The starting design is an antibody Fv modelled against the small subunit of exodeoxyribonuclease 7 from Corynebacterium durum. All structures and outcomes here are computed, and none comes from experiment.

Target sequence: MNENAFPAVETLTYEAALAELIEIVKILELGQMGLDESLKYWERAEALSKRCEEHLAGARQRVETALGTDNGNDATT

Starting design: VH: EVQLVQSGAEVKKPGSSVKVSCKASGGTISNYPINWVRQAPGQGLEWMGGILAIIDTINYAQKFQGRVTITADESTSTAYMELSSLRSEDTAVYFCARVDLSWRRYIDIWGQGTMVTVSS VL: QSVLTQPPSASGTPGLRVTISCSGSSSYIGYYLINWYQHLPGTAPKLLIHSNNKRPSGVPDRFSGSKSGTSASLAISGLQSEDEADYYCAAPGGSLVTQVFGGGTKLTVL

Folding the sequences together gives this model.
Amino acid sequence: MNENAFPAVETLTYEAALAELIEIVKILELGQMGLDESLKYWERAEALSKRCEEHLAGARQRVETALGTDNGNDATT
Amino acid sequence: EVQLVQSGAEVKKPGSSVKVSCKASGGTISNYPINWVRQAPGQGLEWMGGILAIIDTINYAQKFQGRVTITADESTSTAYMELSSLRSEDTAVYFCARVDLSWRRYIDIWGQGTMVTVSS
Amino acid sequence: QSVLTQPPSASGTPGLRVTISCSGSSSYIGYYLINWYQHLPGTAPKLLIHSNNKRPSGVPDRFSGSKSGTSASLAISGLQSEDEADYYCAAPGGSLVTQVFGGGTKLTVL
């Protein structure tokens, strides 16, 4: 069942994911919602954090490629 | 039971500003997203912007960016929308609206509306 | 242009059923919760349906909502003359404060 009130995480830019993450963290810190709602927000925050990490990893890869340091096979370790 | 009570109708000249108030009776204003939505004659509902004061989040529709300012005063449980550089096409009824903060985020309470007429 | 597209008008016969559509991309309509508001000119809008198909207390059960693929629908059975109004679909946006409205449908009861 799709009960989504937020955009799909995979469609978010770094800036949009970070802004939403900050909003959600602030709401969670206020402690004004019940357990079920809090769990939904916690799950969303975790997904947003991973999305931000994906963007940062991609940016690191582009910098490494531009500097000529990327010949790497990251799967070896 | 919470109600949103808006300030009265205004008649304004082009180039001036208007500030509409929206007071929550029987509840708080800062813990819920408050939206401003207008309807010009013969037109549909148009989202202008919103504020969630307790986390300092404010967002404006691109069309109104630079002309609209939305604020909230927690001590009086009142939100405000100020629209500057008024033009005749800004003639409309302006509504404030409270959004449910739950995961579902729908408007659960509407203000009665404030007619703003911009004429020479 | 609105992300949510509604027909500008619809009409129905008293006692019968009418539906009002709200369409958009599947990445939008198929993903977000859709809400419906009734607006009688000269009054404040009123929530009819939230979360696709949930009816708040005080809304008659002849109002129902549904969503499938790229379209959401508001259905009104047992149509009454007082149902003549403007109807808007809406969805939340990307920020906690953002709402997106459809263009509205003027319903005439004939």

Numbering is sequential along each chain, and binder residues are marked heavy or light. The Fv sits across the target's helices and its N-terminal segment. In CDR-H2, heavy I54 meets target L30, while heavy I55 lies against target E23, K26 and I27. In CDR-H3, heavy W103 rests among target F6, K40, Y41 and R44, and heavy R104 forms a salt bridge with target E37. Light Y31, Y32 and L33 of CDR-L1 follow the target from E3 to A8, and light S95 and L96 of CDR-L3 hydrogen-bond to target E23.

## Round 1: light 31

With Y to E at position 31 of the light chain, the binder is predicted to associate with the target more readily than the starting design. The tyrosine touches target N4, P7 and A8 and hydrogen-bonds to the backbone of target F6 and A8. Glutamate keeps only the packing against target P7 and A8, so the contacts do not explain the gain. This variant becomes the running best.

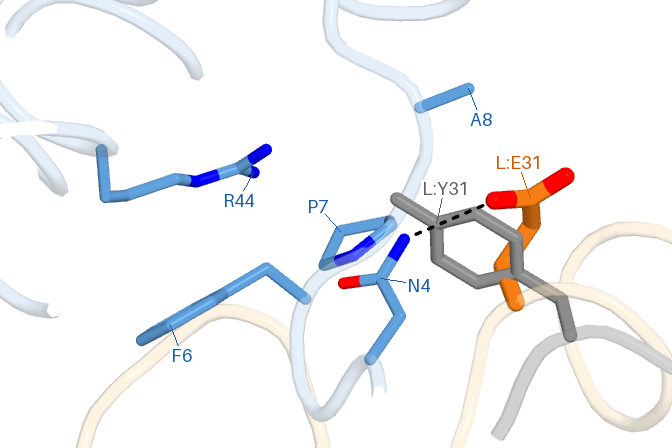
Light Y to E at position 31, with the old side chain gray, the new one orange, and target N4, F6, P7, A8 and R44 blue. Here and below, any dashes link polar atoms that lie close in one sampled model; the description keeps to bonds found in a majority of the models.

## Round 2: light 93

The binder with G to E at position 93 of the light chain is expected to roughly match the running best. Neither residue holds a steady target contact from this CDR-L3 site. Heavy S102 gains target E37, while light E31 loses target A8 and light Y32 loses target F6, changes that may offset each other. The swap is not kept.

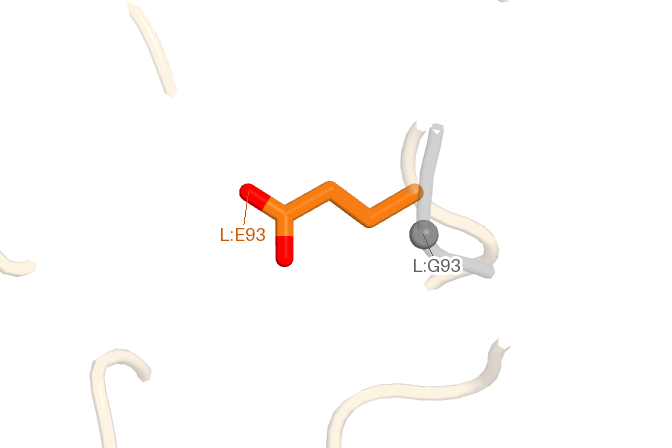
Light G to E at position 93, with no target residue near enough to be drawn.

## Round 3: heavy 59

The variant with N to S at position 59 of the heavy chain is computed to perform worse than the running best. The CDR-H2 asparagine only grazes target E23, yet with the shorter serine the complex cannot be placed reliably. So faint a contact hardly accounts for the loss. Asparagine stays.

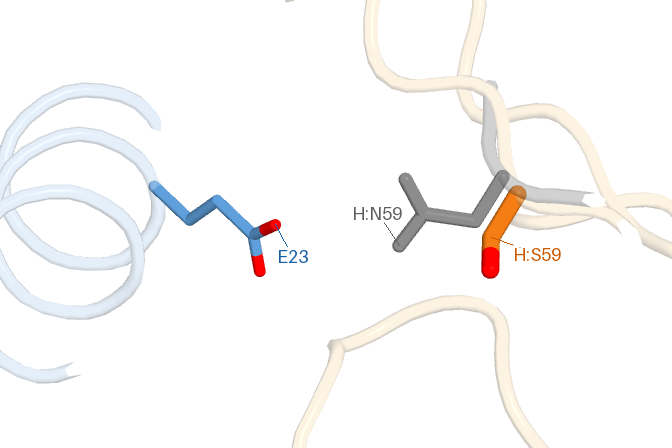
Heavy N to S at position 59, beside target E23.

## Round 4: heavy 101

Swapping L to I at position 101 of the heavy chain is predicted to be detrimental to binding, relative to the running best. Both residues hydrogen-bond to target Y41 through the CDR-H3 backbone. Isoleucine adds packing against target I27, while light L33 loses target A5. Branching close to the backbone may suit this loop poorly, though the contacts give no clear cause. Leucine is retained.

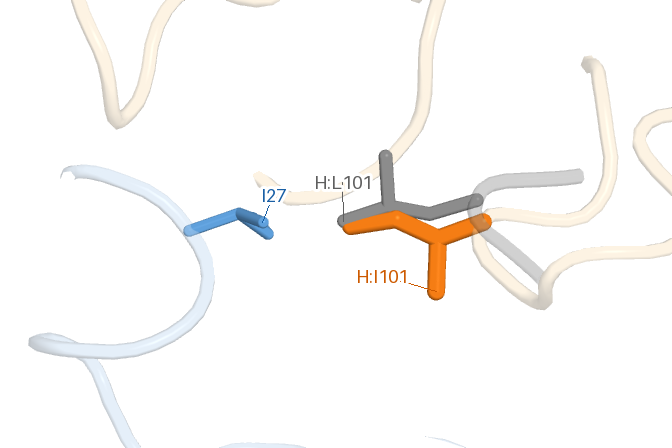
Heavy L to I at position 101, near target I27.

## Round 5: heavy 52

For L to F at position 52 of the heavy chain, the modelled consequence for complex formation is a loss against the running best. The CDR-H2 leucine lies just within reach of target I27, and the phenylalanine variant has no dependable pose. A rigid aromatic ring may be too bulky here. The swap is dropped.

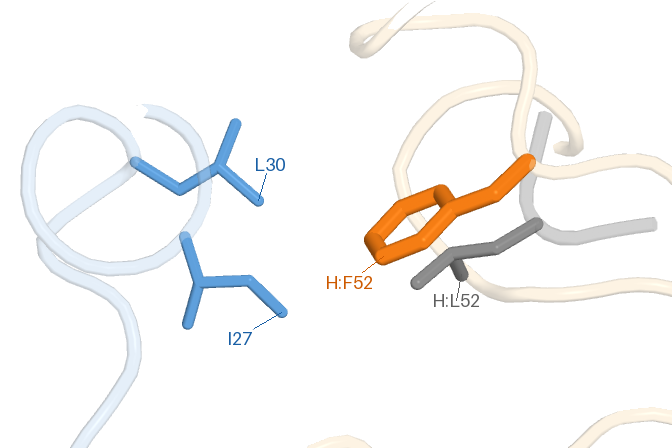
Heavy L to F at position 52, with target I27 and L30.

## Round 6: light 28 and 32

With Y to N at position 28 and Y to I at position 32, both in the light chain, the binder is predicted to associate more readily than the running best. Light Y28 has no stable contact, whereas the asparagine lies against target F6. Light I32 meets target A5 and F6, where the tyrosine meets F6 and P7.

Light S2 also reaches target F6, light G94 forms a backbone-to-backbone hydrogen bond with it, and heavy S102 gains target E37. Heavy W103 leaves target F6, and light E31 and L33 lose target A8 and A5, respectively. Smaller CDR-L1 side chains may let the target's N-terminal segment settle into the light chain, but neither swap can be credited alone. Both are carried forward.

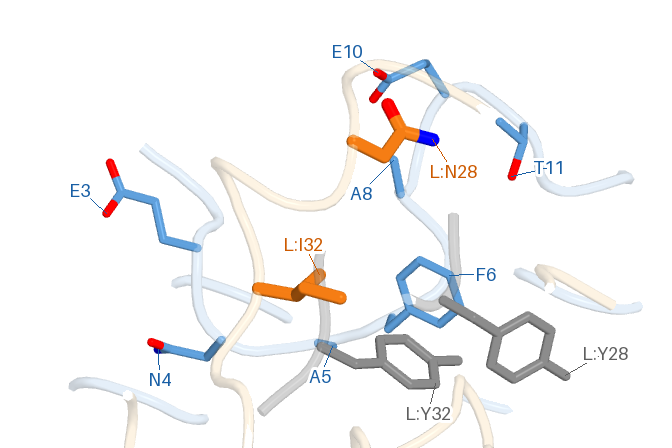
Light Y to N at position 28 and Y to I at position 32, with target residues including N4, A5, F6 and A8.

## Round 7: light 96

The binder with L to F at position 96 of the light chain is expected to be about level with the running best. Phenylalanine preserves the backbone hydrogen bond to target E23 and the packing against target E23, I27 and Y41, and adds target I24. Meanwhile target F6 trades light S2, G94 and V100 for heavy W103 and R105. The site appears to accept a larger hydrophobic group without net benefit, and leucine stays.

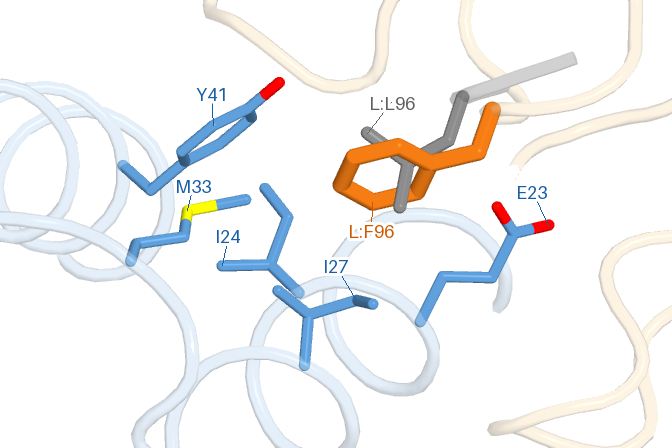
Light L to F at position 96, among target E23, I24, I27, M33 and Y41.

## Round 8: heavy 52

Made on the current background, L to F at position 52 of the heavy chain is computed to perform far worse than the running best. Leucine again only brushes target I27, and phenylalanine again leaves the pose uncertain. The repetition suggests a local lack of room that the CDR-L1 swaps do not relieve. The running best is unchanged.

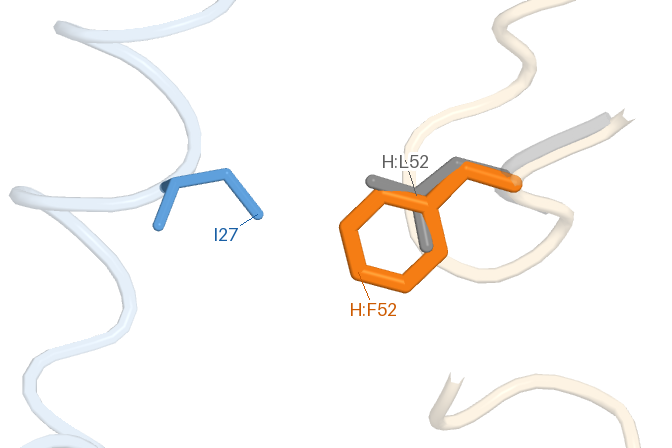
Heavy L to F at position 52, laid onto the earlier design's pose beside target I27.

## Round 9: light 33

Swapping L to G at position 33 of the light chain is predicted to benefit binding, relative to the running best. Leucine touches target N4, while glycine makes no lasting contact, and the pose shifts. Heavy W103 moves from target N4 to F6, heavy R105 gains a hydrogen bond to target Y41, and light L4 meets target A5, although light S2 and G94 release target F6. Removing the side chain may allow CDR-H3 to seat better. The glycine is kept.

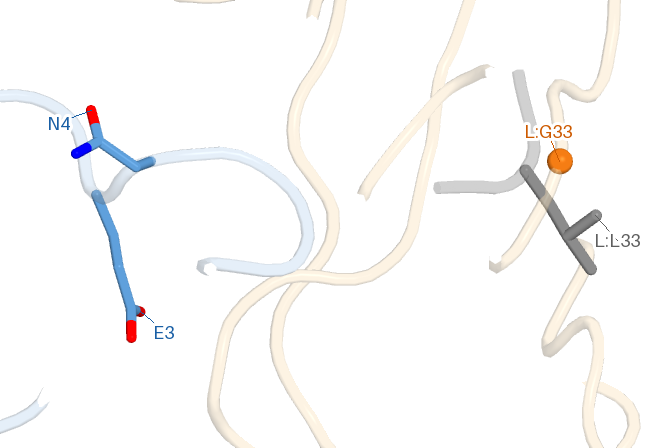
Light L to G at position 33, near target E3 and N4.

## Round 10: light 95 and 100

For S to T at position 95 together with V to L at position 100, both in the light chain, the modelled consequence is a large loss against the running best. The serine's hydrogen bond to target E23 disappears, and light L100 touches target N4 where valine touches A5. Heavy T57 gains a hydrogen bond to target E23, but heavy I55 loses its backbone bond to target K26, and light L4 and S27 lose target A5 and A8. The blame cannot be divided between these CDR-L3 swaps, and neither is kept.

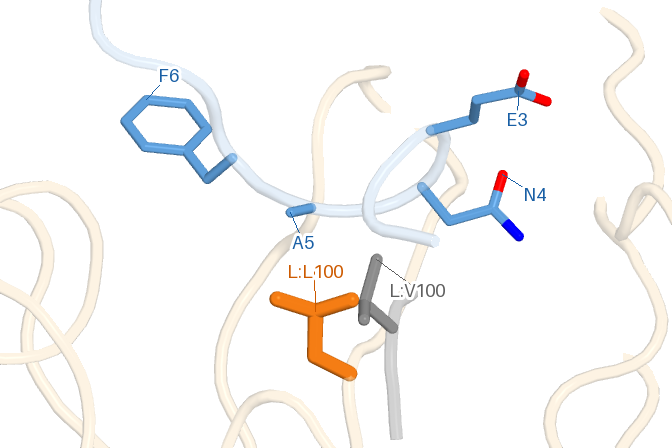
Light V to L at position 100, with target E3, N4, A5 and F6.

## Round 11: light 32

With I to L at position 32 of the light chain, the binder is predicted to associate less readily than the running best. Both isomers touch target F6. However, light L4 loses target A5, light S27 loses its packing against target F6, and light N28 loses a hydrogen bond to the target A5 backbone. Isoleucine's shape may help position these neighbours, and it stays.

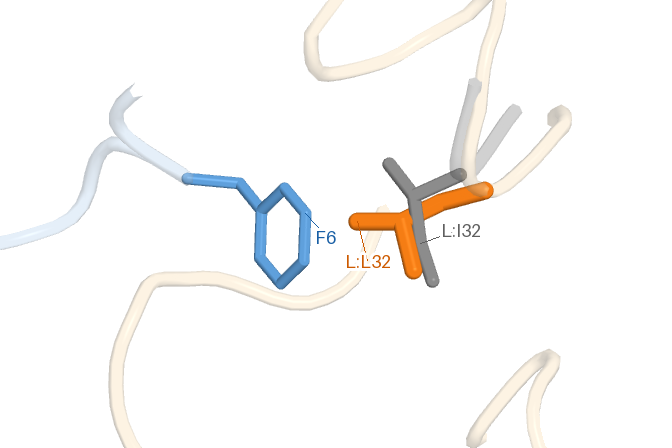
Light I to L at position 32, beside target F6.

## Round 12: light 32

The binder with I to D at position 32 of the light chain is expected to underperform the running best. Aspartate gives up target F6 and only skims target N4 and A5. In the shifted pose, heavy N31 and T57 hydrogen-bond to target Q32 and E23, but heavy I55 loses target I27 and its bond to target K26. Heavy R105 exchanges its bond to target Y41 for contact with target F6. A carboxylate is probably a poor partner for that phenyl ring, and the swap is discarded.

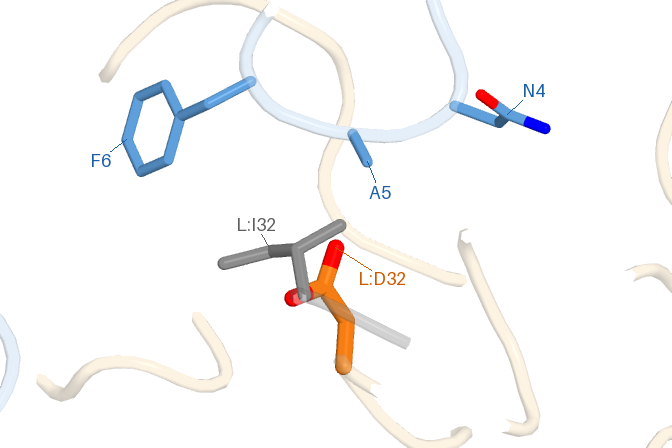
Light I to D at position 32, with target N4, A5 and F6.

## Round 13: heavy 105

The variant with R to S at position 105 of the heavy chain is computed to perform far worse than the running best. Arginine hydrogen-bonds to target Y41 from CDR-H3, and serine is probably too short to span that distance. No reliable pose emerges to confirm this. Arginine is retained.

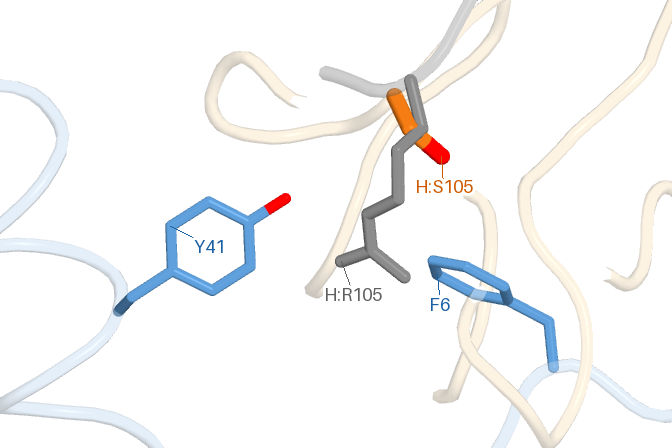
Heavy R to S at position 105, near target F6 and Y41.

## Round 14: light 93

On the current background, G to E at position 93 of the light chain is predicted to be beneficial for binding, relative to the running best. Glycine has marginal contact with target N4, F6 and P7, and glutamate has no steady partner, but the pose shifts. Light E31 gains packing against target P7 and A8 and a hydrogen bond to the latter's backbone, while light L4 and S27 release target A5 and F6.

The benefit thus seems indirect. As the same swap is about neutral in round 2, it apparently depends on the intervening CDR-L1 changes. The variant becomes the running best.

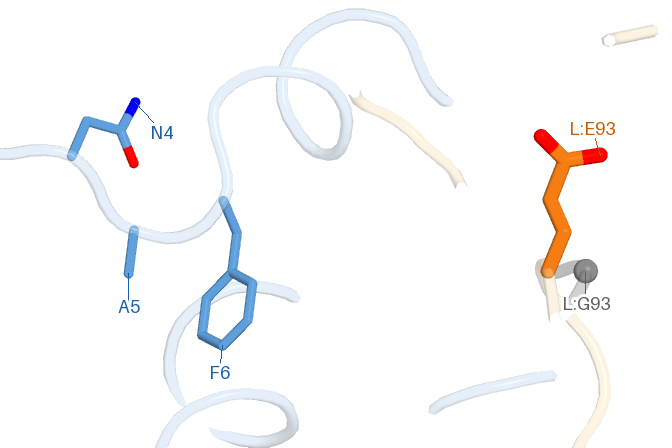
Light G to E at position 93, with target N4, A5 and F6.

## Round 15: heavy 105

For R to K at position 105 of the heavy chain, the modelled effect on complex formation is a large loss against the running best. Lysine keeps the positive charge, yet the complex cannot be confidently placed. Taken with the serine result, this suggests that the bond to target Y41 needs arginine's reach and guanidinium group. Arginine stays.

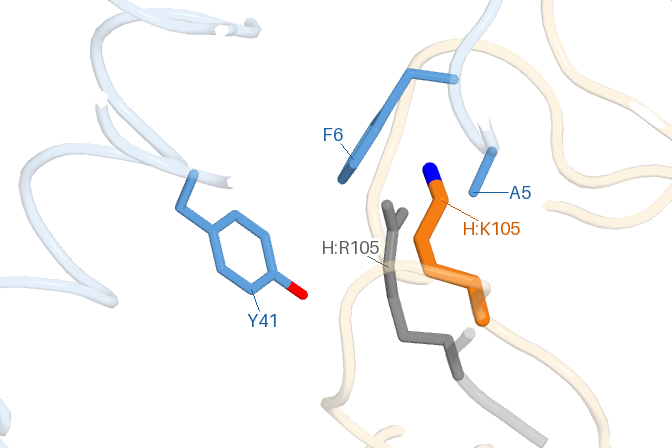
Heavy R to K at position 105, with target A5, F6 and Y41.

## Round 16: light 31

With E to M at position 31 of the light chain, the binder is predicted to associate less readily than the running best. By now glutamate lies against target F6, P7 and A8, hydrogen-bonds to the target A8 backbone and forms a salt bridge with target R44. Methionine touches target A8 and R44 without either polar interaction, and heavy W103 loses target F6. The carboxylate probably matters in this pose, and glutamate is retained.

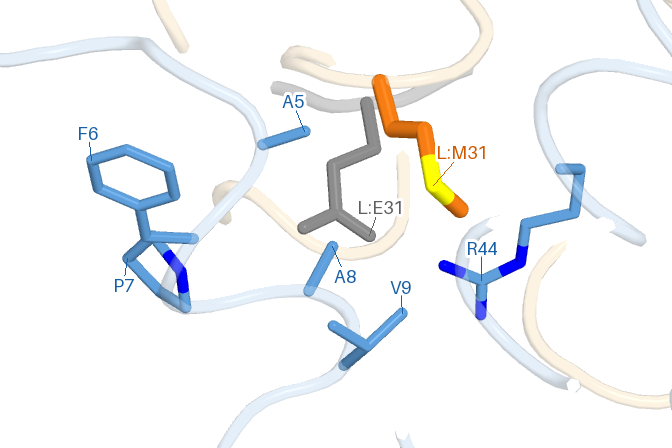
Light E to M at position 31, with target A5 through V9 and R44.

## Round 17: light 95

The binder with S to G at position 95 of the light chain is expected to fall far short of the running best. Lacking the hydroxyl, glycine loses the hydrogen bond to target E23 and scarcely reaches that residue. This single swap points to the bond's importance, consistent with its absence from the threonine variant of round 10. Serine stays.

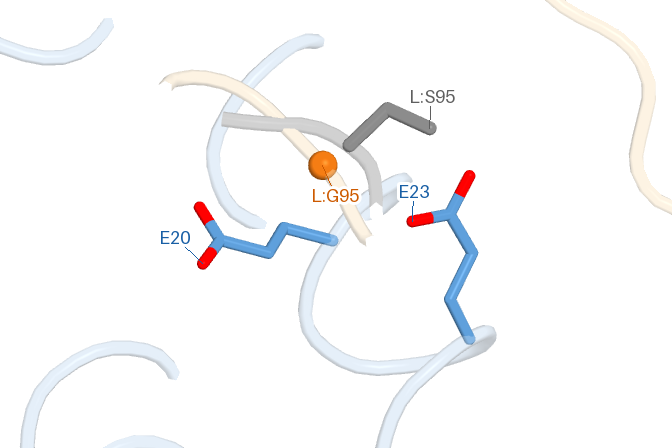
Light S to G at position 95, near target E20 and E23.

## The resulting design and the target's preferences

The best design overall comes from round 14 and is predicted to bind far better than the start, with a confidently modelled interface. Its heavy chain is unchanged. Its light chain carries Y to N at position 28, Y to E at position 31, Y to I at position 32, L to G at position 33 and G to E at position 93.

Final design: VH: EVQLVQSGAEVKKPGSSVKVSCKASGGTISNYPINWVRQAPGQGLEWMGGILAIIDTINYAQKFQGRVTITADESTSTAYMELSSLRSEDTAVYFCARVDLSWRRYIDIWGQGTMVTVSS VL: QSVLTQPPSASGTPGLRVTISCSGSSSNIGEIGINWYQHLPGTAPKLLIHSNNKRPSGVPDRFSGSKSGTSASLAISGLQSEDEADYYCAAPEGSLVTQVFGGGTKLTVL

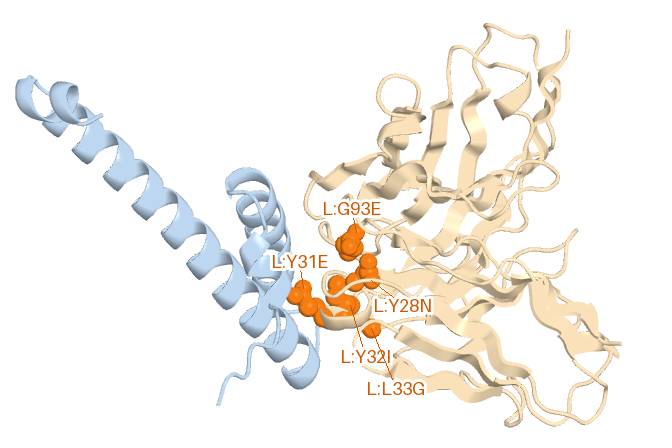
The whole final complex, with the target pale blue, the binder pale orange and the side chains that differ from the start as orange spheres.

The predictions favor a hydrophobic surface against the target's helices. Heavy I54, I55 and L101 and light L96 together cover target I27 and L30, and heavy W103 lies among target F6, K40, Y41 and R44. Heavy I54, I55 and W103 are never swapped, so their roles rest on modelled contacts alone. Around this surface, specific polar partners are favored: arginine at heavy 105 for target Y41, serine at light 95 for target E23, and glutamate at light 31 for target R44 and the target A8 backbone.

Near the target's N-terminal segment, the predictions favor a less bulky CDR-L1, with light N28 and I32 as a pair and glycine at light 33. Glutamate at light 93 helps once these are present. They disfavor phenylalanine at heavy 52, serine at heavy 59 or 105, methionine at light 31, aspartate at light 32 and glycine at light 95, while phenylalanine at light 96 is merely tolerated. Even conservative swaps, namely lysine at heavy 105, isoleucine at heavy 101 and leucine at light 32, lower predicted binding, suggesting that this target selects for side-chain shape as well as chemical class.